User: A lysine in a loop just beyond a helix marks the site on this target, a transcriptional regulator from Burkholderiales.

The target sequence is MDPNPIDQAAAIVGSKASLAHLLGVTRAAVGQWSDSGRRVPAEHCPRIEAATKGAVRCEDLRPDVPWQVLRCGPRATGDAVHVLEGGVNAVQAA

The starting nanobody is QVQLVESGGGLVQVGGSLRLSCVVSGSVDSLIYIGWYRQAPGKRREMVADIIGESYIRYAGSVKGRFTISRDNAKKTSYLQMNNVKPEDTGVYYCRLKRYRTYWGQGTQVTVSS

Folding the sequences together gives this model.
């Protein structure tokens, strides 16, 4: 079995304990995200993504959340918006 | 703009050795994740080895004990040392970097001949 995203994040930051400290949660909580069917709370995903420099992404952690809404919102970096208003602001895909 | 360039592929005899290199260029401060994959004709690209974080290294079972992955962060380079190669090691080898998205190299062909 391939390592789940929490195991990968823990390996990157050093340990499950280090990951728990980073997120302000208990080591036991991280263990539950790793071992059981409990999903990591969506609120922690952006910090995990940042801490791993995007090696583990929000989409890896919670594929059930529509993260693309946040990545392509009104302040998009120019992807997918080819409007007639004289400018081309392509939004870069993450 | 991040680019990955593999090199070192070629023809190698069964039981021989070959060293592949992957040079990462562009605005990348570290190779937190770097991996090697391979693809034989008609097959899916499969993981061969990767390095995750500081020291977590994985190998596919089929290459364990024969291949060694390494990383030189100063040179932004990953190496795959292939020893005791077998015919089933034939394929195109790609390096993979994960950093907010996945980056792939163009690949380097390895052909194992008897």
């Amino acid at each position: 079995m391939d390592p789940n995203p929490i195991d990968q994040a823990a390996a990157i930051v050093g340990s499950k304990a280090s990951l728990a400290h980073l997120l302000g949660v208990t080591r036991a909580a991280v263990g539950q995200w790793s071992d059981s069917g409990r999903r990591v709370p969506a609120e922690h995903c952006p910090r995990i993504e940042a801490a791993t420099k995007g090696a583990v992404r929000c989409e890896d952690l919670r594929p059930d959340v529509p993260w693309q809404v946040l990545r392509c919102g009104p302040r998009a970096t120019g992807d997918a918006v080819h409007v007639l208003e004289g400018g081309v602001n392509a939004v870069q895909a993450a | 703009q991040v680019q990955l360039v593999e090199s070192g592929g070629g023809l190698v005899q069964v039981g021989g050795s070959l060293r592949l290199s992957c040079v990462v260029s562009g605005s990348v401060d570290s190779l937190i994740y770097i991996g090697w994959y391979r693809q034989a004709p008609g097959k899916r690209r499969e993981m061969v080895a990767d390095i995750i974080g500081e020291s977590y290294i994985r190998y596919a079972g089929s290459v364990k004990g024969r291949f060694t992955i390494s990383r030189d962060n100063a040179k932004k380079t990953s190496y795959l040392q292939m020893n005791n190669v077998k015919p089933e090691d034939t394929g195109v080898y790609y390096c993979r970097l994960k950093r907010y998205r996945t980056y792939w190299g163009q690949g380097t062909q390895v052909t194992v001949s008897s």

Numbering each chain sequentially, without an antibody scheme, how do they meet?

Reply: That lysine, target K53, touches the binder's CDR1 and CDR3 loops, while CDR2 rests against target P3, Q8, A11 and I12. All structures and binding changes here are computed predictions, not measurements.

User: Binder I32 lies against target I12 and K53. Binder Y100 touches target E49, K53 and G54, with backbone hydrogen bonds to G54 and R57. Would I to L at position 32 plus Y to L at position 100 hurt binding?

Reply: Yes, it's predicted to hurt badly. The mutant has no reliable pose, and neither substitution can be blamed separately.

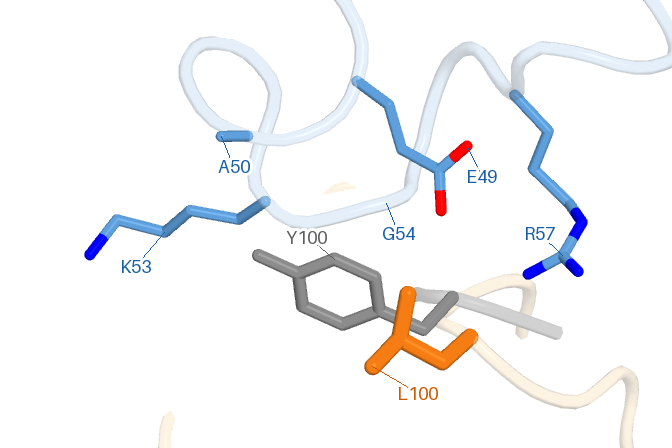
Y to L at binder position 100, with the old side chain gray, the new one orange, and target E49, A50, K53, G54 and R57 blue. Only one of the repeated predictions is pictured each time, with dashes for its possible hydrogen bonds; a bond that most other predictions lack is treated as absent in the text.

User: Binder R99 grazes target K53, G54 and A55. Does R to T at position 99, with Y to L at position 100, improve recognition?

Reply: No, predicted recognition worsens sharply, and the placement is uncertain. Both mutants lose Y100, which casts suspicion on that change without isolating it.

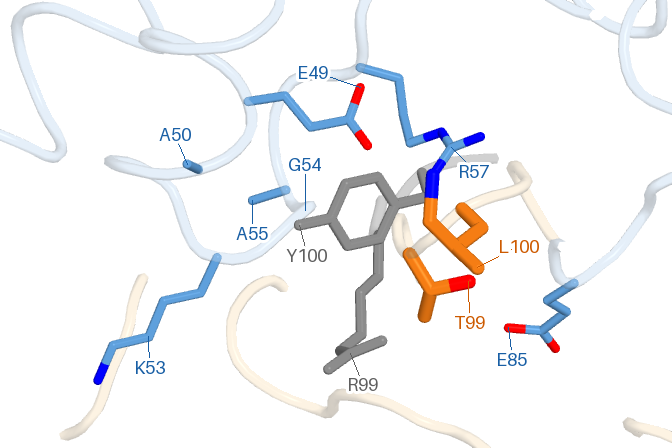
R to T at position 99 and Y to L at position 100, with target E49, K53, G54, A55 and R57.

User: Binder I52 meets target Q8 and I12, and binder G53 brushes target A11 and I12. Is I to Q at position 52 with G to S at position 53 better, worse or the same?

Reply: Worse, by prediction, with no dependable pose. Added polarity may suit this largely nonpolar helix patch poorly.

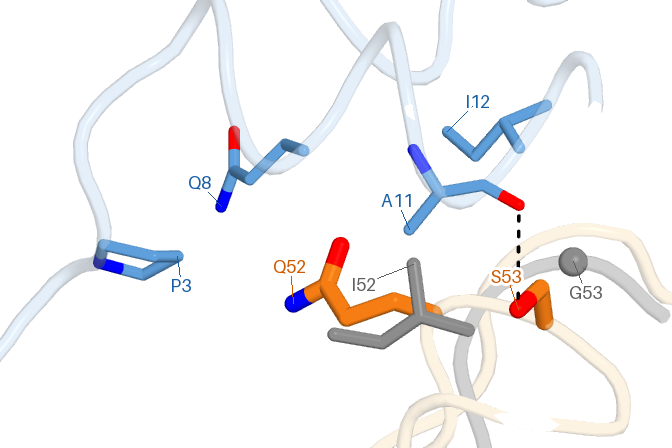
I to Q at position 52 and G to S at position 53, with target P3, Q8, A11 and I12.

User: Binder D29 forms a salt bridge with target K53. Tell me whether D to P at position 29 affects binding.

Reply: It doesn't appear to in the model. Proline makes no lasting target contact, so the bridge seems dispensable, perhaps because water competes for those charges.

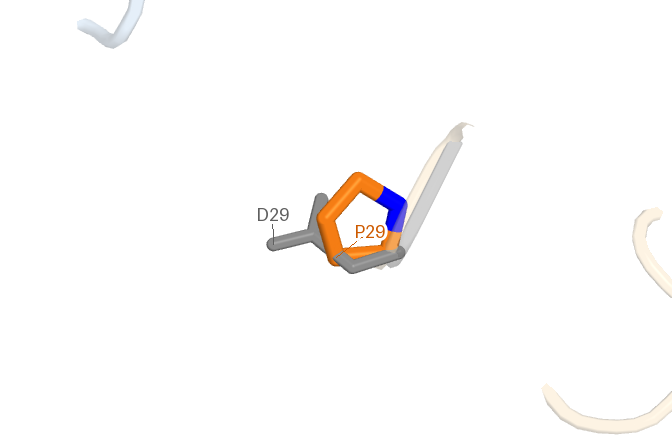
D to P at position 29, with the old binder laid onto the new pose.

User: Back at binder Y100, beside target E49, K53 and G54, is binding preserved, improved or reduced following Y to S at position 100?

Reply: Reduced, the model predicts. No trustworthy pose emerges, but serine is probably too small to replace the ring's contact surface.

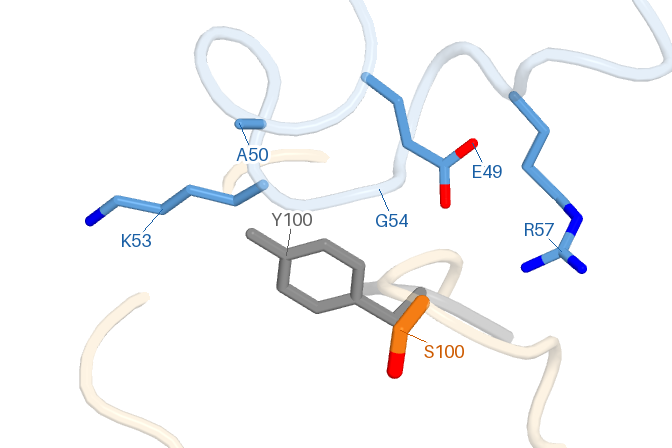
Y to S at position 100, with target E49, A50, K53, G54 and R57.

User: Binder Y56 rests on target A11. Is binding enhanced by Y to D at position 56?

Reply: No, it's predicted to diminish, and the new contacts are unclear. A short, charged side chain is probably a poor cover for alanine's methyl group.

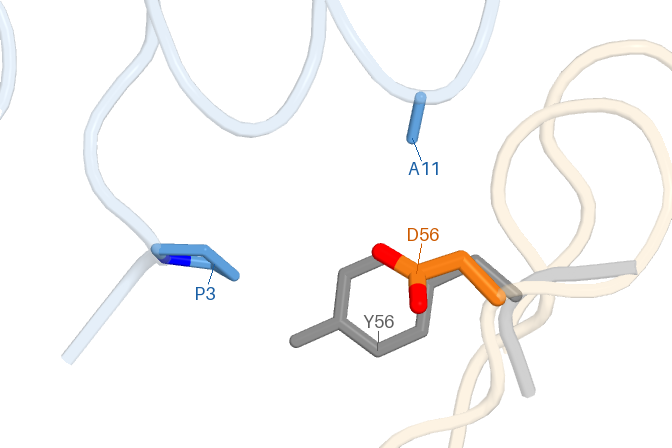
Y to D at position 56, with target P3 and A11.

User: The binder's Y100 touches both acidic E49 and basic K53 on the target. Would Y to R at position 100 hurt binding?

Reply: Yes, it's expected to hurt, leaving no convincing pose. Arginine is large, so size alone seems insufficient, and the aromatic ring may be what fits.

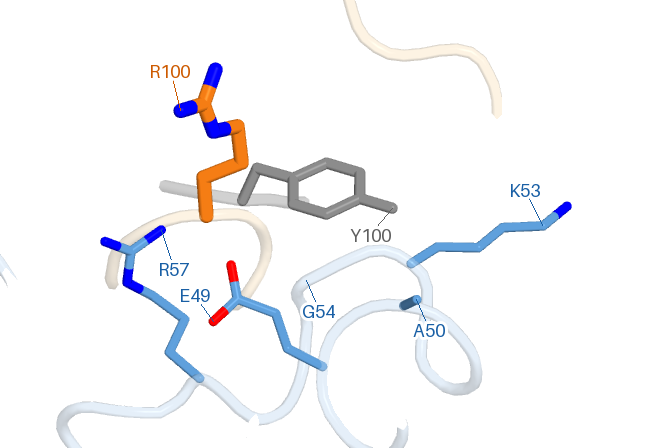
Y to R at position 100, with target E49, A50, K53, G54 and R57.

User: Does D to S at position 29, replacing the charged partner of target K53, improve recognition?

Reply: No, predicted recognition is about the same. Like proline, serine keeps no steady contact, again suggesting that the bridge adds little.

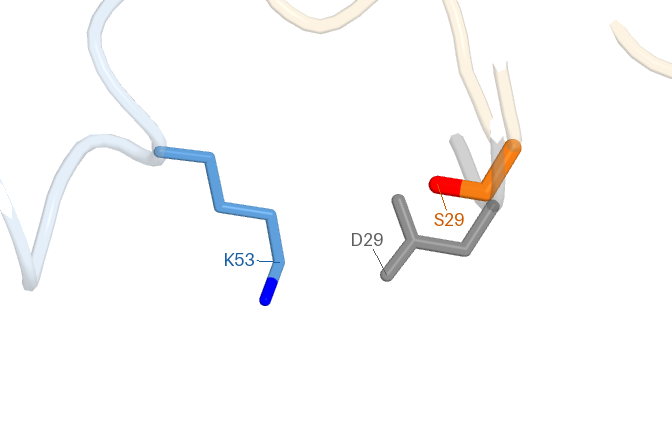
D to S at position 29, with target K53.

User: Binder G53 only skims target A11 and I12. Is G to L at position 53 better, worse or the same?

Reply: Worse in the prediction, with the pose unresolved. Leucine may crowd the helix, or the loop may need glycine's backbone freedom.

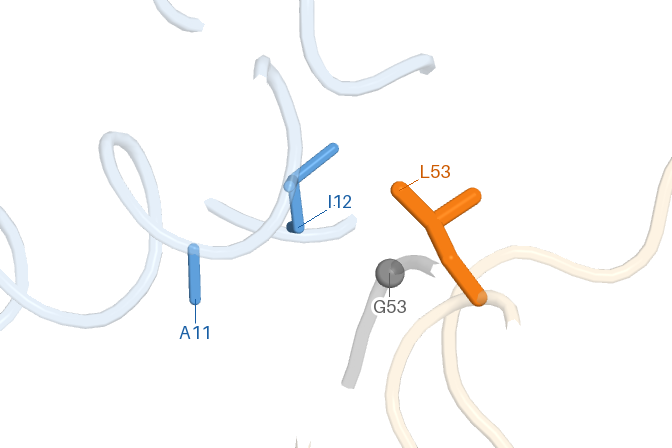
G to L at position 53, laid onto the earlier design's pose beside target A11 and I12.

User: Binder K98 hydrogen-bonds to target Q8 and leans on A55. Tell me whether K to I at position 98 affects binding.

Reply: It seems to: predicted binding weakens greatly, with no clear placement. Isoleucine lacks lysine's reach and charged, hydrogen-bonding tip, which probably matter here. The starting nanobody remains the best design so far.

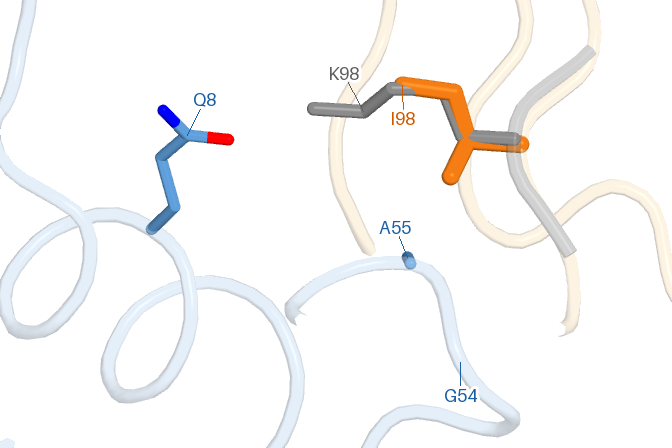
K to I at position 98, laid onto the earlier design's pose beside target Q8, G54 and A55.

User: Binder S30 has no stable target contact, and R99 only brushes target K53, G54 and A55. Is binding preserved, improved or reduced following S to T at position 30 and R to Y at position 99?

Reply: Greatly improved, by prediction, making this the best design so far. T30 and Y99 both settle against target K53, plausibly enclosing its hydrocarbon stem. Binder R58 also gains a hydrogen bond to the backbone of target M1, and binder R96 a salt bridge with target D2. Neither substitution earns sole credit, and both carry forward.

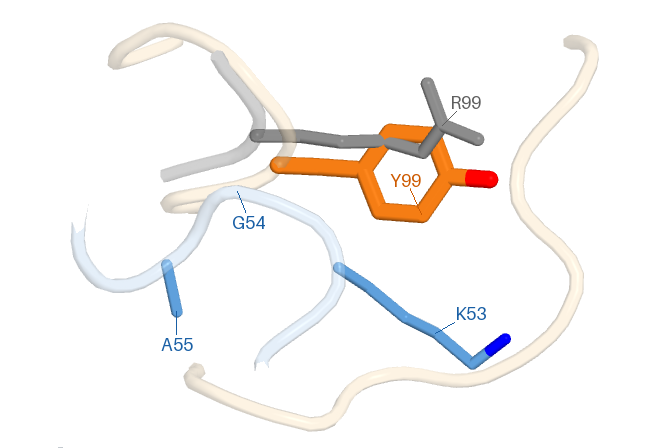
R to Y at position 99, with target K53, G54 and A55.

User: Binder K98 now pairs with target D2 besides contacting Q8 and A55, and binder Y56 still covers target A11. Is binding enhanced by Y to F at position 56 with K to E at position 98?

Reply: No, predicted binding is much diminished, without a credible pose. Repulsion between glutamate and target D2 is a likely cause, though losing the tyrosine hydroxyl could contribute.

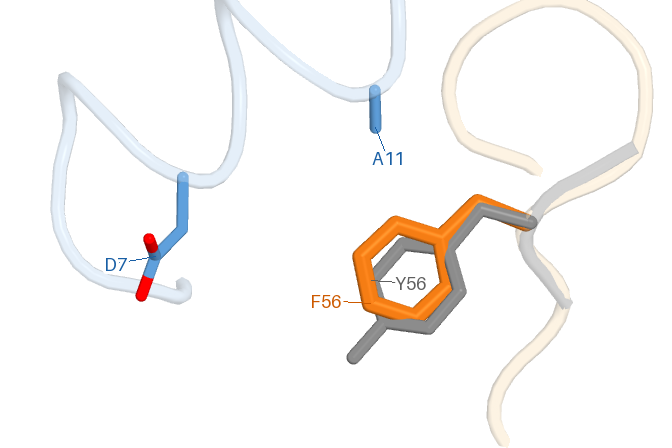
Y to F at position 56, laid onto the earlier design's pose beside target D7 and A11.

User: Binder Y100 still lies along target E49, K53 and G54, while binder Y103 has no consistent contact. Would Y to A at position 100 with Y to L at position 103 hurt binding?

Reply: Yes, it's predicted to hurt severely. A100 keeps backbone hydrogen bonds with target K53 and R57, but loses the packing and the bond to G54. Binder T30 slips off K53, and L103 stays unengaged. The missing ring at position 100 is the likelier cause.

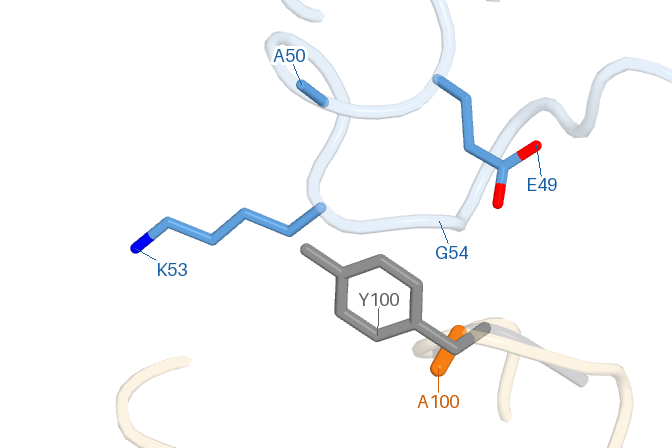
Y to A at position 100, with target E49, A50, K53 and G54.

User: In the best design so far, D29 both presses against target K53 and pairs with its charge. Does D to T at position 29 improve recognition?

Reply: No, modelled recognition is essentially unaffected. Threonine only grazes K53, so this contact again looks optional.

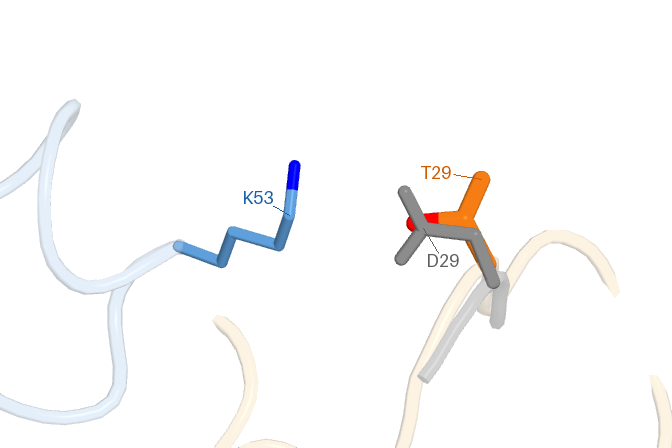
D to T at position 29, with target K53.

User: Binder R58 hydrogen-bonds to target M1's backbone and touches P3, whereas binder Y103 lacks a steady partner. Is R to T at position 58 with Y to F at position 103 better, worse or the same?

Reply: Far worse, as computed. Neither new residue holds a target contact. Threonine is probably too short to reach the target's N-terminus, though that substitution isn't tested alone.

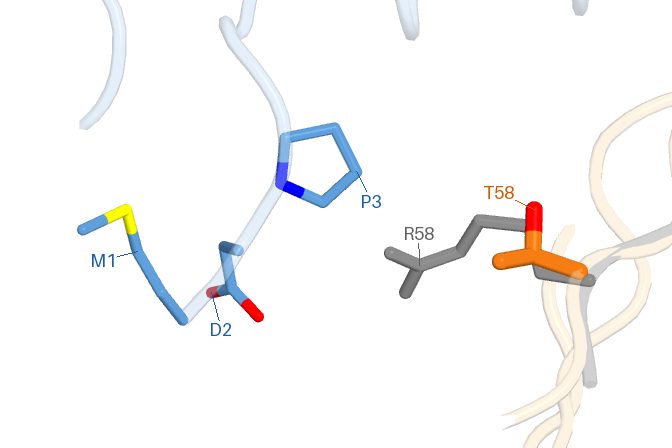
R to T at position 58, with target M1, D2 and P3.

User: Tell me whether Y to L at position 103 alone, changing that unengaged binder tyrosine, affects binding.

Reply: It doesn't appear to in the prediction. L103 makes no lasting contact, and binder T30 again leaves target K53, apparently at little cost. That points to alanine at position 100 as the main problem in the earlier pair.

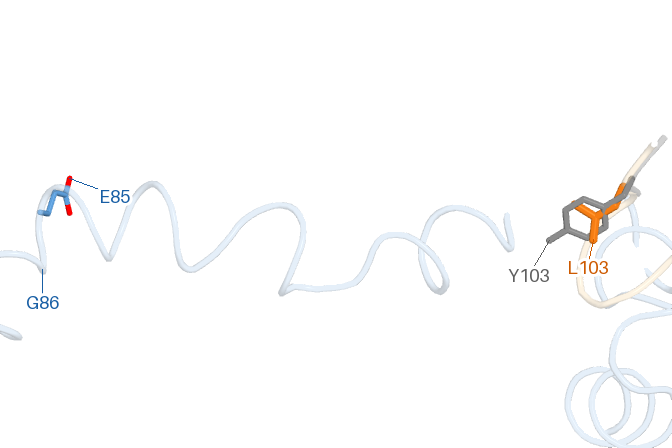
Y to L at position 103, with target E85 and G86.

User: Binder Y33 lightly touches target D2 and A55. Is binding enhanced by Y to F at position 33?

Reply: Yes, predicted binding is enhanced, and F33 joins the best design so far. It nestles against target Q8 and A55. Binder R58 gains a salt bridge with target D2, while binder I52 loses contact with Q8. Dropping the hydroxyl may let the ring sit closer.

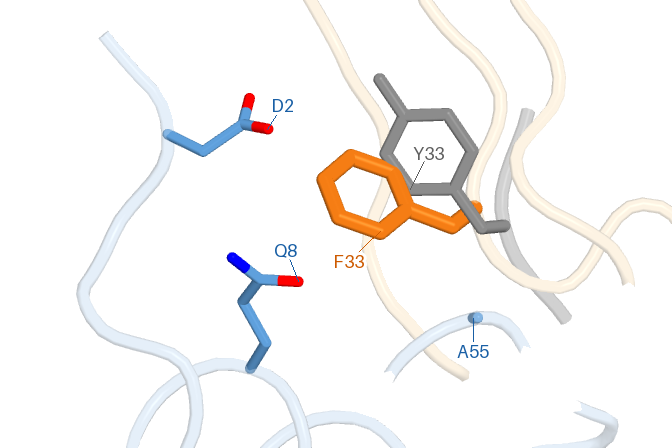
Y to F at position 33, with target D2, Q8 and A55.

User: Binder I32 now touches target I12, T52 and K53, and binder S55 has no regular contact. Would I to P at position 32 with S to N at position 55 hurt binding?

Reply: No, it's actually predicted to help, so both are kept. P32 meets target I12 and A55, while binder N55 stays unengaged. Binder F33 trades target A55 for D2, binder I52 regains Q8, binder Y56 reaches target P3, and binder R58 loses its D2 bridge. Proline may stiffen CDR1 in a useful shape, but the two substitutions' effects can't be separated.

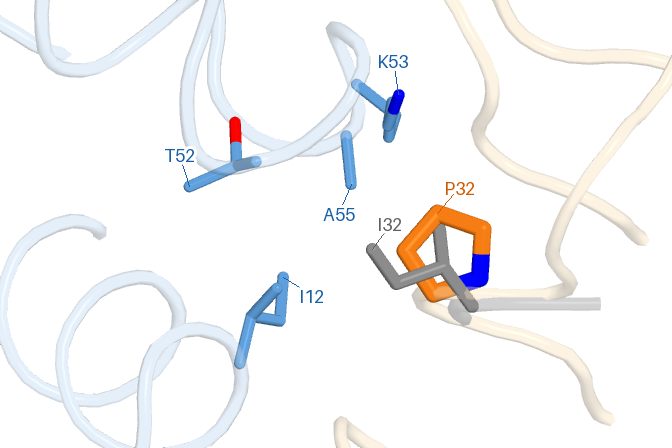
I to P at position 32, with target I12, T52, K53 and A55.

User: Which design is best overall?

Reply: The one carrying T30, P32, F33, N55 and Y99, which has a confidently modelled interface and is predicted to bind far better than the start.

Its sequence is QVQLVESGGGLVQVGGSLRLSCVVSGSVDTLPFIGWYRQAPGKRREMVADIIGENYIRYAGSVKGRFTISRDNAKKTSYLQMNNVKPEDTGVYYCRLKYYRTYWGQGTQVTVSS

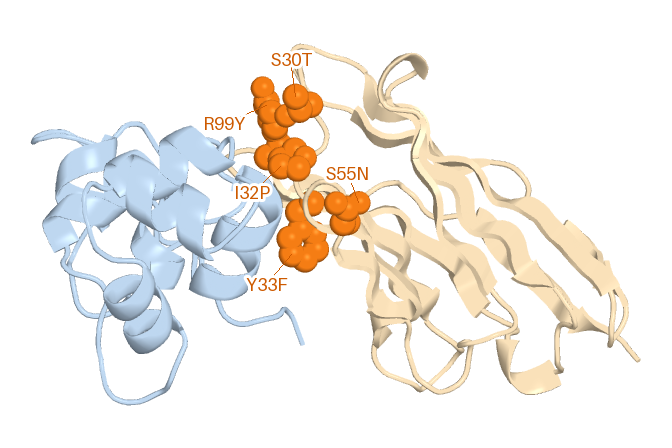
The final complex, with the target pale blue, the binder pale orange and the changed side chains as orange spheres.

User: What does this target want from a binder?

Reply: The predictions favor aromatic rings around target K53: binder Y100, which also pairs its backbone with target K53 and G54, and Y99, whose benefit is seen only together with T30. They favor long, positive side chains near the target's N-terminus, with binder R58 reaching M1 and P3, R96 pairing with D2, and K98 linking D2, Q8 and A55. Binder D50 sits near target D2's like charge, a possible liability left untested.

Across target P3, Q8, A11 and I12, they favor hydrophobic and aromatic cover from binder P32, F33, I52 and Y56, with glycine retained at position 53. Binder position 29 tolerates proline, serine or threonine, and position 103 tolerates leucine.

They argue against removing the ring at binder position 100, placing an acid at 56 or adding bulk at 53, and against losing the lysine at 98. On the weaker evidence of paired substitutions, they also disfavor shortening R58 or making I52 polar.